Biochemist: The target is the crossover junction endodeoxyribonuclease RuvC.

Target sequence: MMNANRLPTRILGLDPGLRRTGWGVLAVEGSRMTHIAHGVITPDEKAEFADRLLHLFEGITAVIEQHRPDEAAVEEVFLNTNAQSTLKLGHARAAALIAPARAGLLVAEYSTRLVKKAVVGTGAADKAQIGFMIARLLPTAGKTTADCADALAVAITHANLRVANRRVA

Starting minibinder: MSDREELARWLETAIEDAEEESKGSEGLREGVEVRKRAAERLLAQDLSAEDIDEIARNMARSFYQLYLLVEAANQ

Predicted structure:
Amino acid sequence: MMNANRLPTRILGLDPGLRRTGWGVLAVEGSRMTHIAHGVITPDEKAEFADRLLHLFEGITAVIEQHRPDEAAVEEVFLNTNAQSTLKLGHARAAALIAPARAGLLVAEYSTRLVKKAVVGTGAADKAQIGFMIARLLPTAGKTTADCADALAVAITHANLRVANRRVA
Amino acid sequence: MSDREELARWLETAIEDAEEESKGSEGLREGVEVRKRAAERLLAQDLSAEDIDEIARNMARSFYQLYLLVEAANQ
Repeated sequence: MMNANRLPTRILGLDPGLRRTGWGVLAVEGSRMTHIAHGVITPDEKAEFADRLLHLFEGITAVIEQHRPDEAAVEEVFLNTNAQSTLKLGHARAAALIAPARAGLLVAEYSTRLVKKAVVGTGAADKAQIGFMIARLLPTAGKTTADCADALAVAITHANLRVANRRVA
Repeated sequence: MSDREELARWLETAIEDAEEESKGSEGLREGVEVRKRAAERLLAQDLSAEDIDEIARNMARSFYQLYLLVEAANQ
């Protein structure tokens, strides 16, 4: 009903992890991106597994309520070498998908390689190179941790790849 | 490491990655060579902080456009 193309679109980027989940919010208007906020959600490592997932879900829900993103983007991670570690990451990722979906947001997923390509221009980028580029792309973000930089990178990827460039979704 | 040195290191990483990805296509290799020559010319200049910011943003976009061509070729 509303014409979203007439207002800046707010994008929430998420870098899921059970111990630390990074989040970042930016606004997009045409080709211009503006940093809004970022942070990290850190469930208590000593809490029960289900309570840690709930903390993550509630933390992301609070970010959504505070910053009111229009769309969400989540980093896609595939690891199959350590089943227990992969399973826990999968659960954290599910919480990161469910919270924005529950809020009615479009939820997009992007691979780590695609995120690096979209932001830094190379999938071979290291952590320092990602931070270097985030500082140039979002100069008002200030100092960021790696988790926040990764989450902002996911949001930037979505900003670059979202439907607005070709067709109405 | 200075911003100029980090820019140069990043451009080297991006060019090496693009060279590897373009090995199967003459057209893609030409695109990499254009970007490599552009990077070399830009790094040969005296660069202000504003120049470094602009170069980083423009070259990242340029390498991403090349990636889109790689994706299309692999379809």

Structural biologist: The structures and binding effects here are computed, so they are presumably reasonable guesses rather than measurements.

Biochemist: The first trial changes the binder's aspartate 3 to arginine, aspartate 17 to valine and alanine 60 to phenylalanine. What happens?

Structural biologist: Computed binding goes down sharply, and the starting design remains the running best. Originally, Asp3 and Asp17 in the binder's first helix form salt bridges with the target's Arg136 and Lys117, respectively. Every residue numbered above 100 belongs to the target. Asp17 also hydrogen-bonds to Thr122 and the Gly123 backbone, while Ala60, in the third helix, rests against Val120 and Met133. The variant has no reliable placement, so lost polar contacts and added bulk are both suspects.

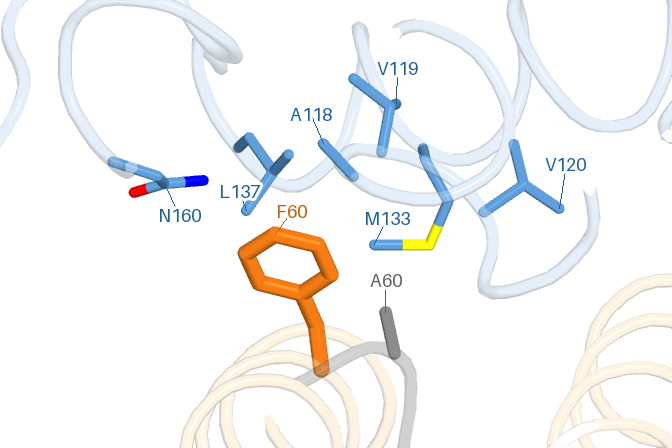
Alanine 60 to phenylalanine near the target's Val120, Met133 and Leu137, with the old side chain gray, the new one orange and target residues blue. These views use one predicted model apiece and draw its polar contacts as dashes; the description keeps to bonds found in a majority of the models.

Biochemist: What about alanine 14 to glutamine?

Structural biologist: Computed binding falls a long way. Ala14, in the first helix, lies against Thr122 in a target loop. The variant cannot be positioned with confidence, but I infer that there is little room for a longer side chain.

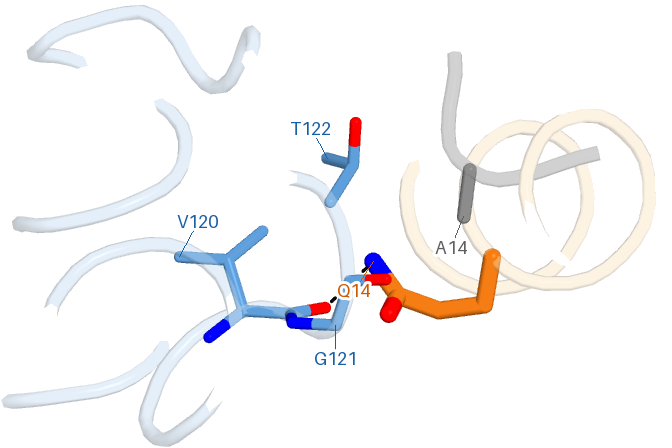
Alanine 14 to glutamine beside the target's Val120, Gly121 and Thr122.

Biochemist: And glutamate 6 to glutamine?

Structural biologist: That takes computed binding down. Glu6, also in the first helix, touches Phe132. Glutamine keeps the shape and removes the charge, but its placement is uncertain, and the old contact doesn't explain the drop.

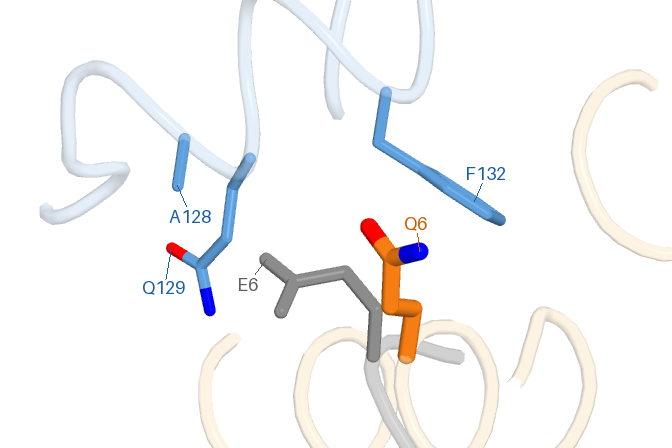
Glutamate 6 to glutamine near the target's Ala128, Gln129 and Phe132.

Biochemist: Next come aspartate 3 to alanine, aspartate 53 to glutamate and arginine 57 to lysine.

Structural biologist: Computed binding goes down steeply. Asp3 and the third helix's Asp53 both pair with Arg136, and Arg57 leans on Leu137. The swaps remove one acid, lengthen the other and shorten the base. With no dependable model of the complex, I can't apportion the loss.

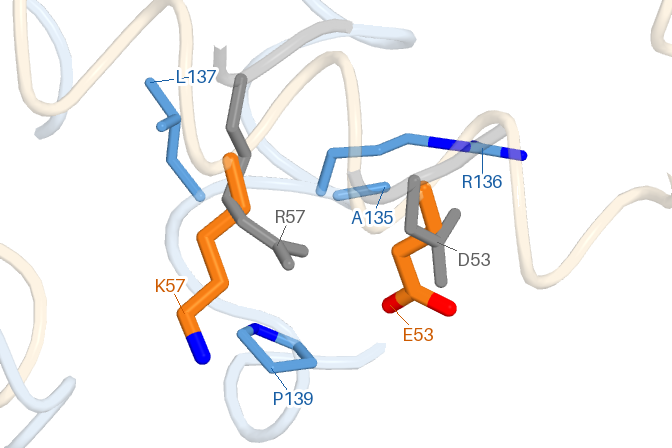
Arginine 57 to lysine and aspartate 53 to glutamate, overlaid on the earlier pose near the target's Arg136 and Leu137.

Biochemist: How about tryptophan 10 to tyrosine, phenylalanine 63 to tyrosine and tyrosine 67 to glutamine?

Structural biologist: There is a large fall in computed binding. Trp10 covers Val120 and Met133 and hydrogen-bonds to the Val120 backbone. In the third helix, Phe63 meets Gly121, and Tyr67 lies along Leu114 and Lys117. Extra hydroxyls and a lost ring may suit these largely nonpolar contacts poorly, though the new arrangement is unresolved.

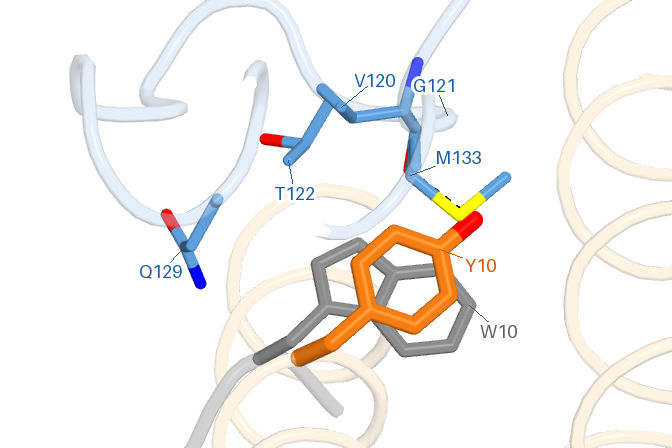
Tryptophan 10 to tyrosine near the target's Val120, Gln129 and Met133.

Biochemist: What does aspartate 53 to serine do?

Structural biologist: Computed binding goes up substantially, and this becomes the running best. Ser53 still touches Arg136 but gives up the salt bridge. Perhaps a small, neutral side chain lets the arginine settle more comfortably. A salt bridge must repay the cost of stripping water from its charges, so it isn't automatically an asset.

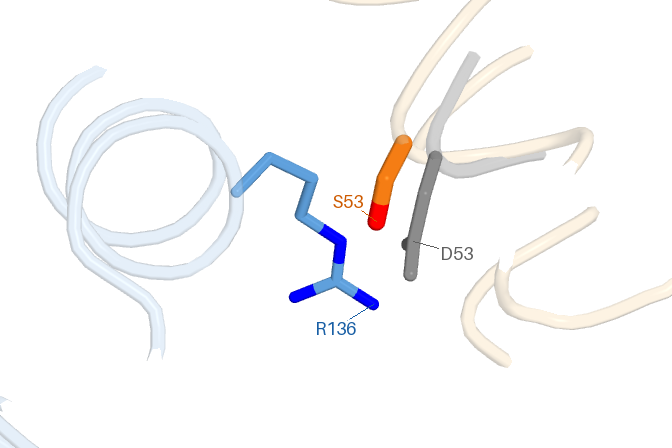
Aspartate 53 to serine beside the target's Arg136.

Biochemist: With Ser53 in place, what does alanine 14 to glutamine give?

Structural biologist: Again computed binding drops heavily. Alanine's contact with Thr122 gives way to an uncertain complex, so any crowding at this loop seems unrelieved by Ser53.

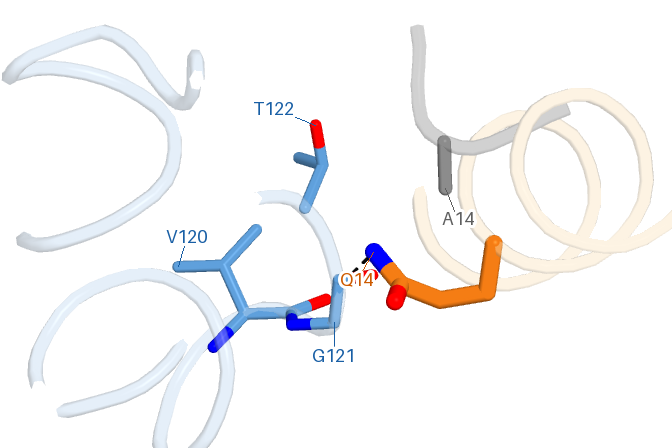
Alanine 14 to glutamine near the target's Val120, Gly121 and Thr122.

Biochemist: Now aspartate 3 to glutamate, arginine 9 to serine and alanine 60 to asparagine?

Structural biologist: Together they send computed binding far down. Glutamate keeps the charge that pairs Asp3 with Arg136, but serine cannot reproduce Arg9's salt bridge to Asp126 and may not reach its neighbour Gln129. Asparagine brings a larger, polar group to Ala60's nonpolar site. These are only possible causes, since no trustworthy pose emerges.

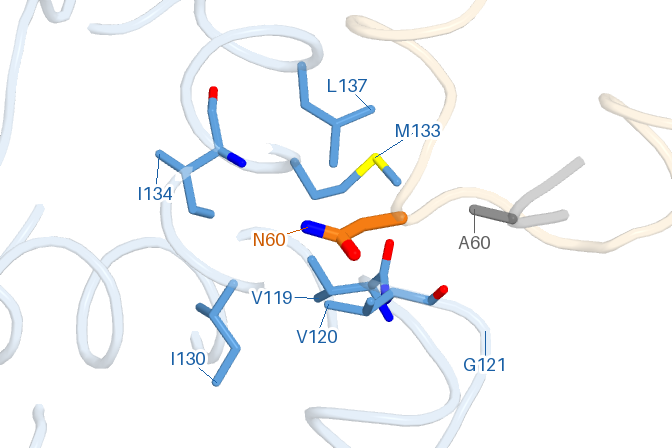
Alanine 60 to asparagine, overlaid on the earlier pose near the target's Val120, Met133 and Leu137.

Biochemist: What about leucine 7 to arginine with alanine 56 to lysine?

Structural biologist: Computed binding goes down by a wide margin. From separate helices, Leu7 and Ala56 both contact Phe132, and Ala56 also meets Met133. The variant's position is unclear, but long, positive side chains probably fit badly on a hydrophobic patch beside Arg136.

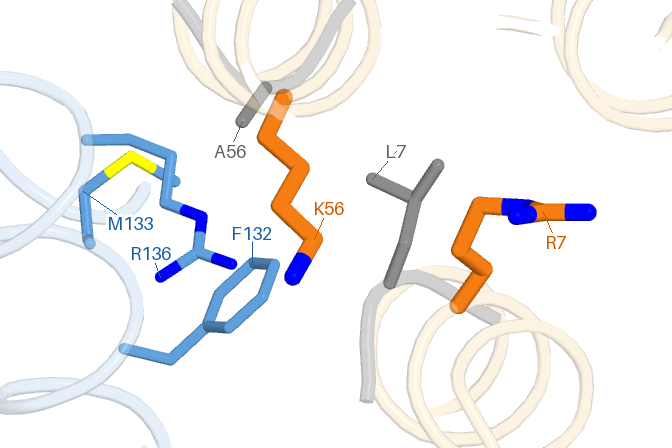
Alanine 56 to lysine and leucine 7 to arginine, overlaid on the earlier pose by the target's Phe132, Met133 and Arg136.

Biochemist: And aspartate 17 to glutamate with arginine 57 to glutamate?

Structural biologist: The pair lowers computed binding greatly. Glu17 keeps the Lys117 salt bridge and the hydrogen bonds to Thr122 and Gly123, adding one to the Ala124 backbone. Glu57 still touches Leu137 but loses the hydrogen bond that Arg57 makes to the Arg136 backbone in the running best. Glutamate cannot donate that bond, which may matter, although the longer acid at 17 could also be responsible.

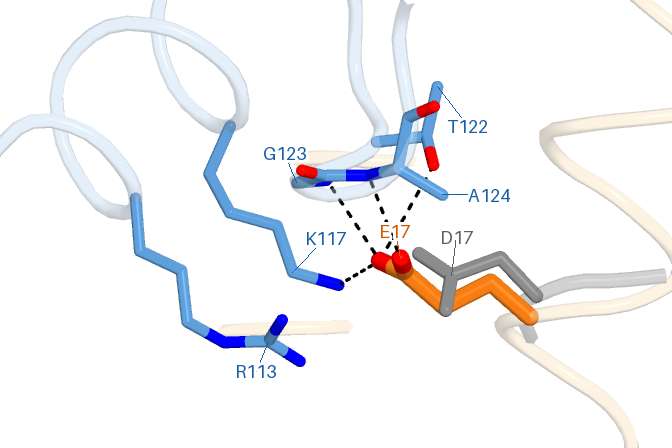
Aspartate 17 to glutamate near the target's Lys117, Thr122, Gly123 and Ala124.

Biochemist: Then there are alanine 14 to glycine, glutamate 21 to aspartate and tyrosine 67 to alanine.

Structural biologist: Computed binding ends up much lower. Ala14 touches Thr122, Glu21 reaches both Arg113 and Lys117 through salt bridges, and Tyr67 covers Leu114 and Lys117. Each swap trims a side chain, and glycine can loosen a helix. Lost reach is plausible, but the variant has no convincing fit to inspect.

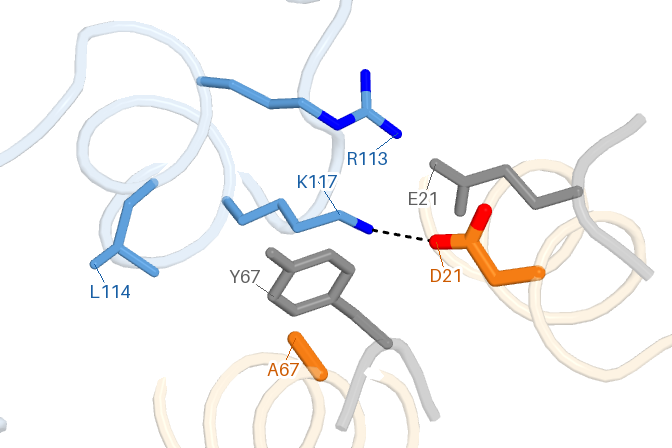
Glutamate 21 to aspartate and tyrosine 67 to alanine near the target's Arg113, Leu114 and Lys117.

Biochemist: What if alanine 14 to glutamine comes with arginine 57 to lysine?

Structural biologist: Computed binding goes down markedly. The contacts at stake are Ala14's with Thr122 and Arg57's with Leu137 and the Arg136 backbone, and their replacements can't be modelled reliably. Gln14 alone already causes a large predicted drop, so this says little about lysine.

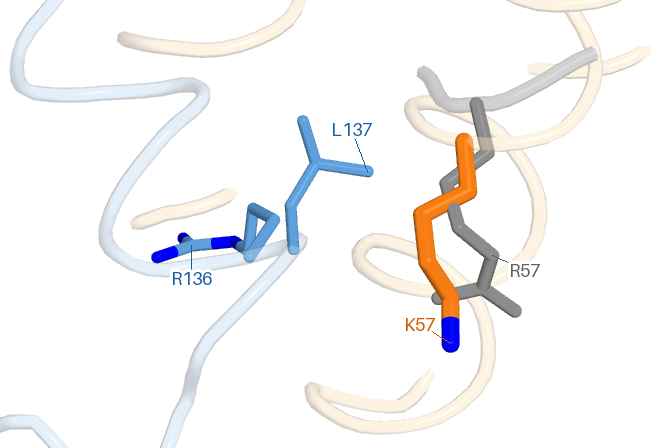
Arginine 57 to lysine beside the target's Arg136 and Leu137.

Biochemist: How do aspartate 3 to leucine, glutamate 6 to glutamine and glycine 31 to lysine fare?

Structural biologist: Up goes computed binding, and all three swaps enter the running best. Leu3 trades the Arg136 salt bridge for nonpolar contact with Phe132, Gln6 keeps touching that ring, and Ser53 gains a hydrogen bond to Arg136. Position 31, in the second helix, has no lasting target contact either way, though lysine may steady the helix. Gln6 was unfavorable alone earlier, so its companions may outweigh it or change its effect.

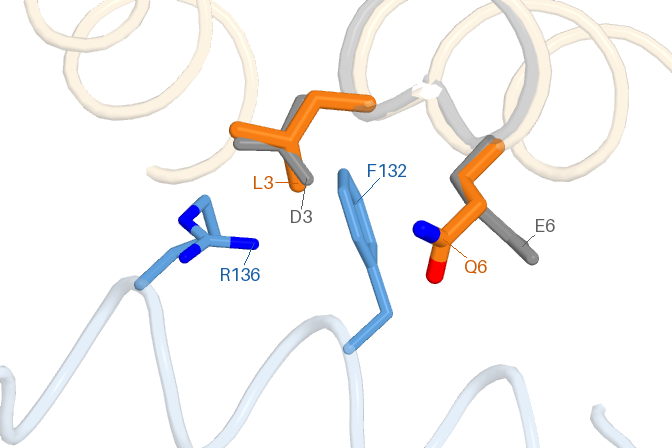
Aspartate 3 to leucine and glutamate 6 to glutamine near the target's Phe132 and Arg136.

Biochemist: What about alanine 14 to leucine?

Structural biologist: Computed binding goes down, so Ala14 stays. Leucine reaches Gly121 as well as Thr122, and Trp10 picks up Phe132, but Asp17 loses its hydrogen bond to the Gly123 backbone. As with glutamine, I suspect the bulk disturbs the fit against the loop.

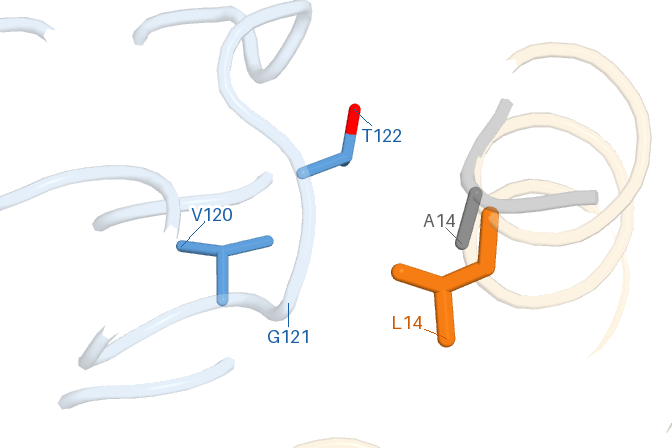
Alanine 14 to leucine beside the target's Val120, Gly121 and Thr122.

Biochemist: And tryptophan 10 to leucine with leucine 42 to tyrosine?

Structural biologist: Computed binding rises, making this the running best. Leu10 lacks tryptophan's hydrogen bond to the Val120 backbone, but keeps Val120 and Met133 and adds Phe132. Ala60 gains contact with Val120, while the binder's Leu7 and Ile52 leave Phe132 and Thr13 nestles less closely against Gln129. Leucine may let the helices seat better. However, Tyr42 in the second helix could act through the fold, although neither it nor Leu42 steadily touches the target.

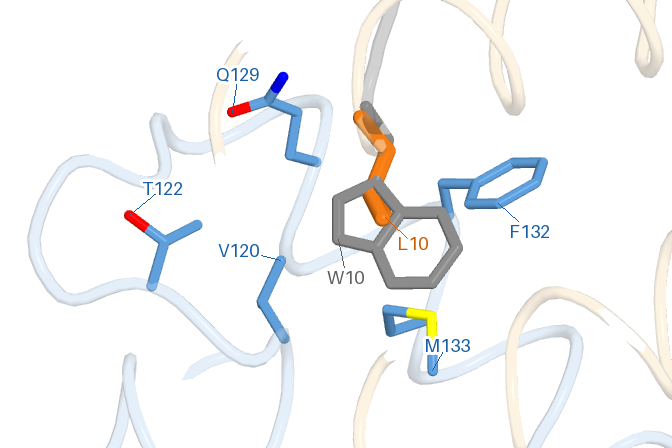
Tryptophan 10 to leucine near the target's Val120, Phe132 and Met133.

Biochemist: Which design is best overall?

Structural biologist: That one, carrying Leu3, Gln6, Leu10, Lys31, Tyr42 and Ser53. Its computed binding is far above the start's, and its interface is confidently predicted.

Final sequence: MSLREQLARLLETAIEDAEEESKGSEGLREKVEVRKRAAERYLAQDLSAEDISEIARNMARSFYQLYLLVEAANQ

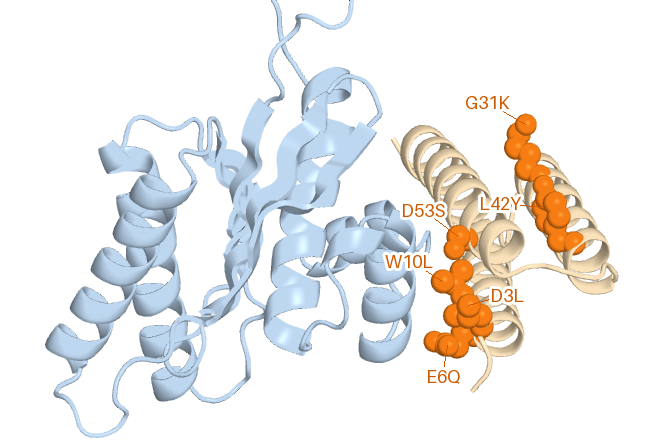
The final complex, with the target pale blue, the binder pale orange and side chains that differ from the start as orange spheres.

Biochemist: So what does this target want from a binder?

Structural biologist: The predictions favor first and third helices that cover the target's Val120, Phe132 and Met133 with modest nonpolar side chains: Leu3, Leu10, Ala56 and Ala60. Phe63, Tyr64 and Tyr67 extend that cover across Gly121, Lys117, Ala118 and Leu161. Around it, Arg9 pairs with Asp126, Thr13 hydrogen-bonds to Gln129, Asp17 holds Lys117 and the loop, and Glu21 meets Arg113 and Lys117. Arg136 is best served by small, neutral Ser53, with Arg57 bonding to its backbone.

The clearest things to avoid are bulk at position 14 and aspartate at 53. The predictions also disfavor positive charges at 7 and 56, larger residues at 60 and shorter ones at 9, 21 and 67, though those warnings come only from combined swaps.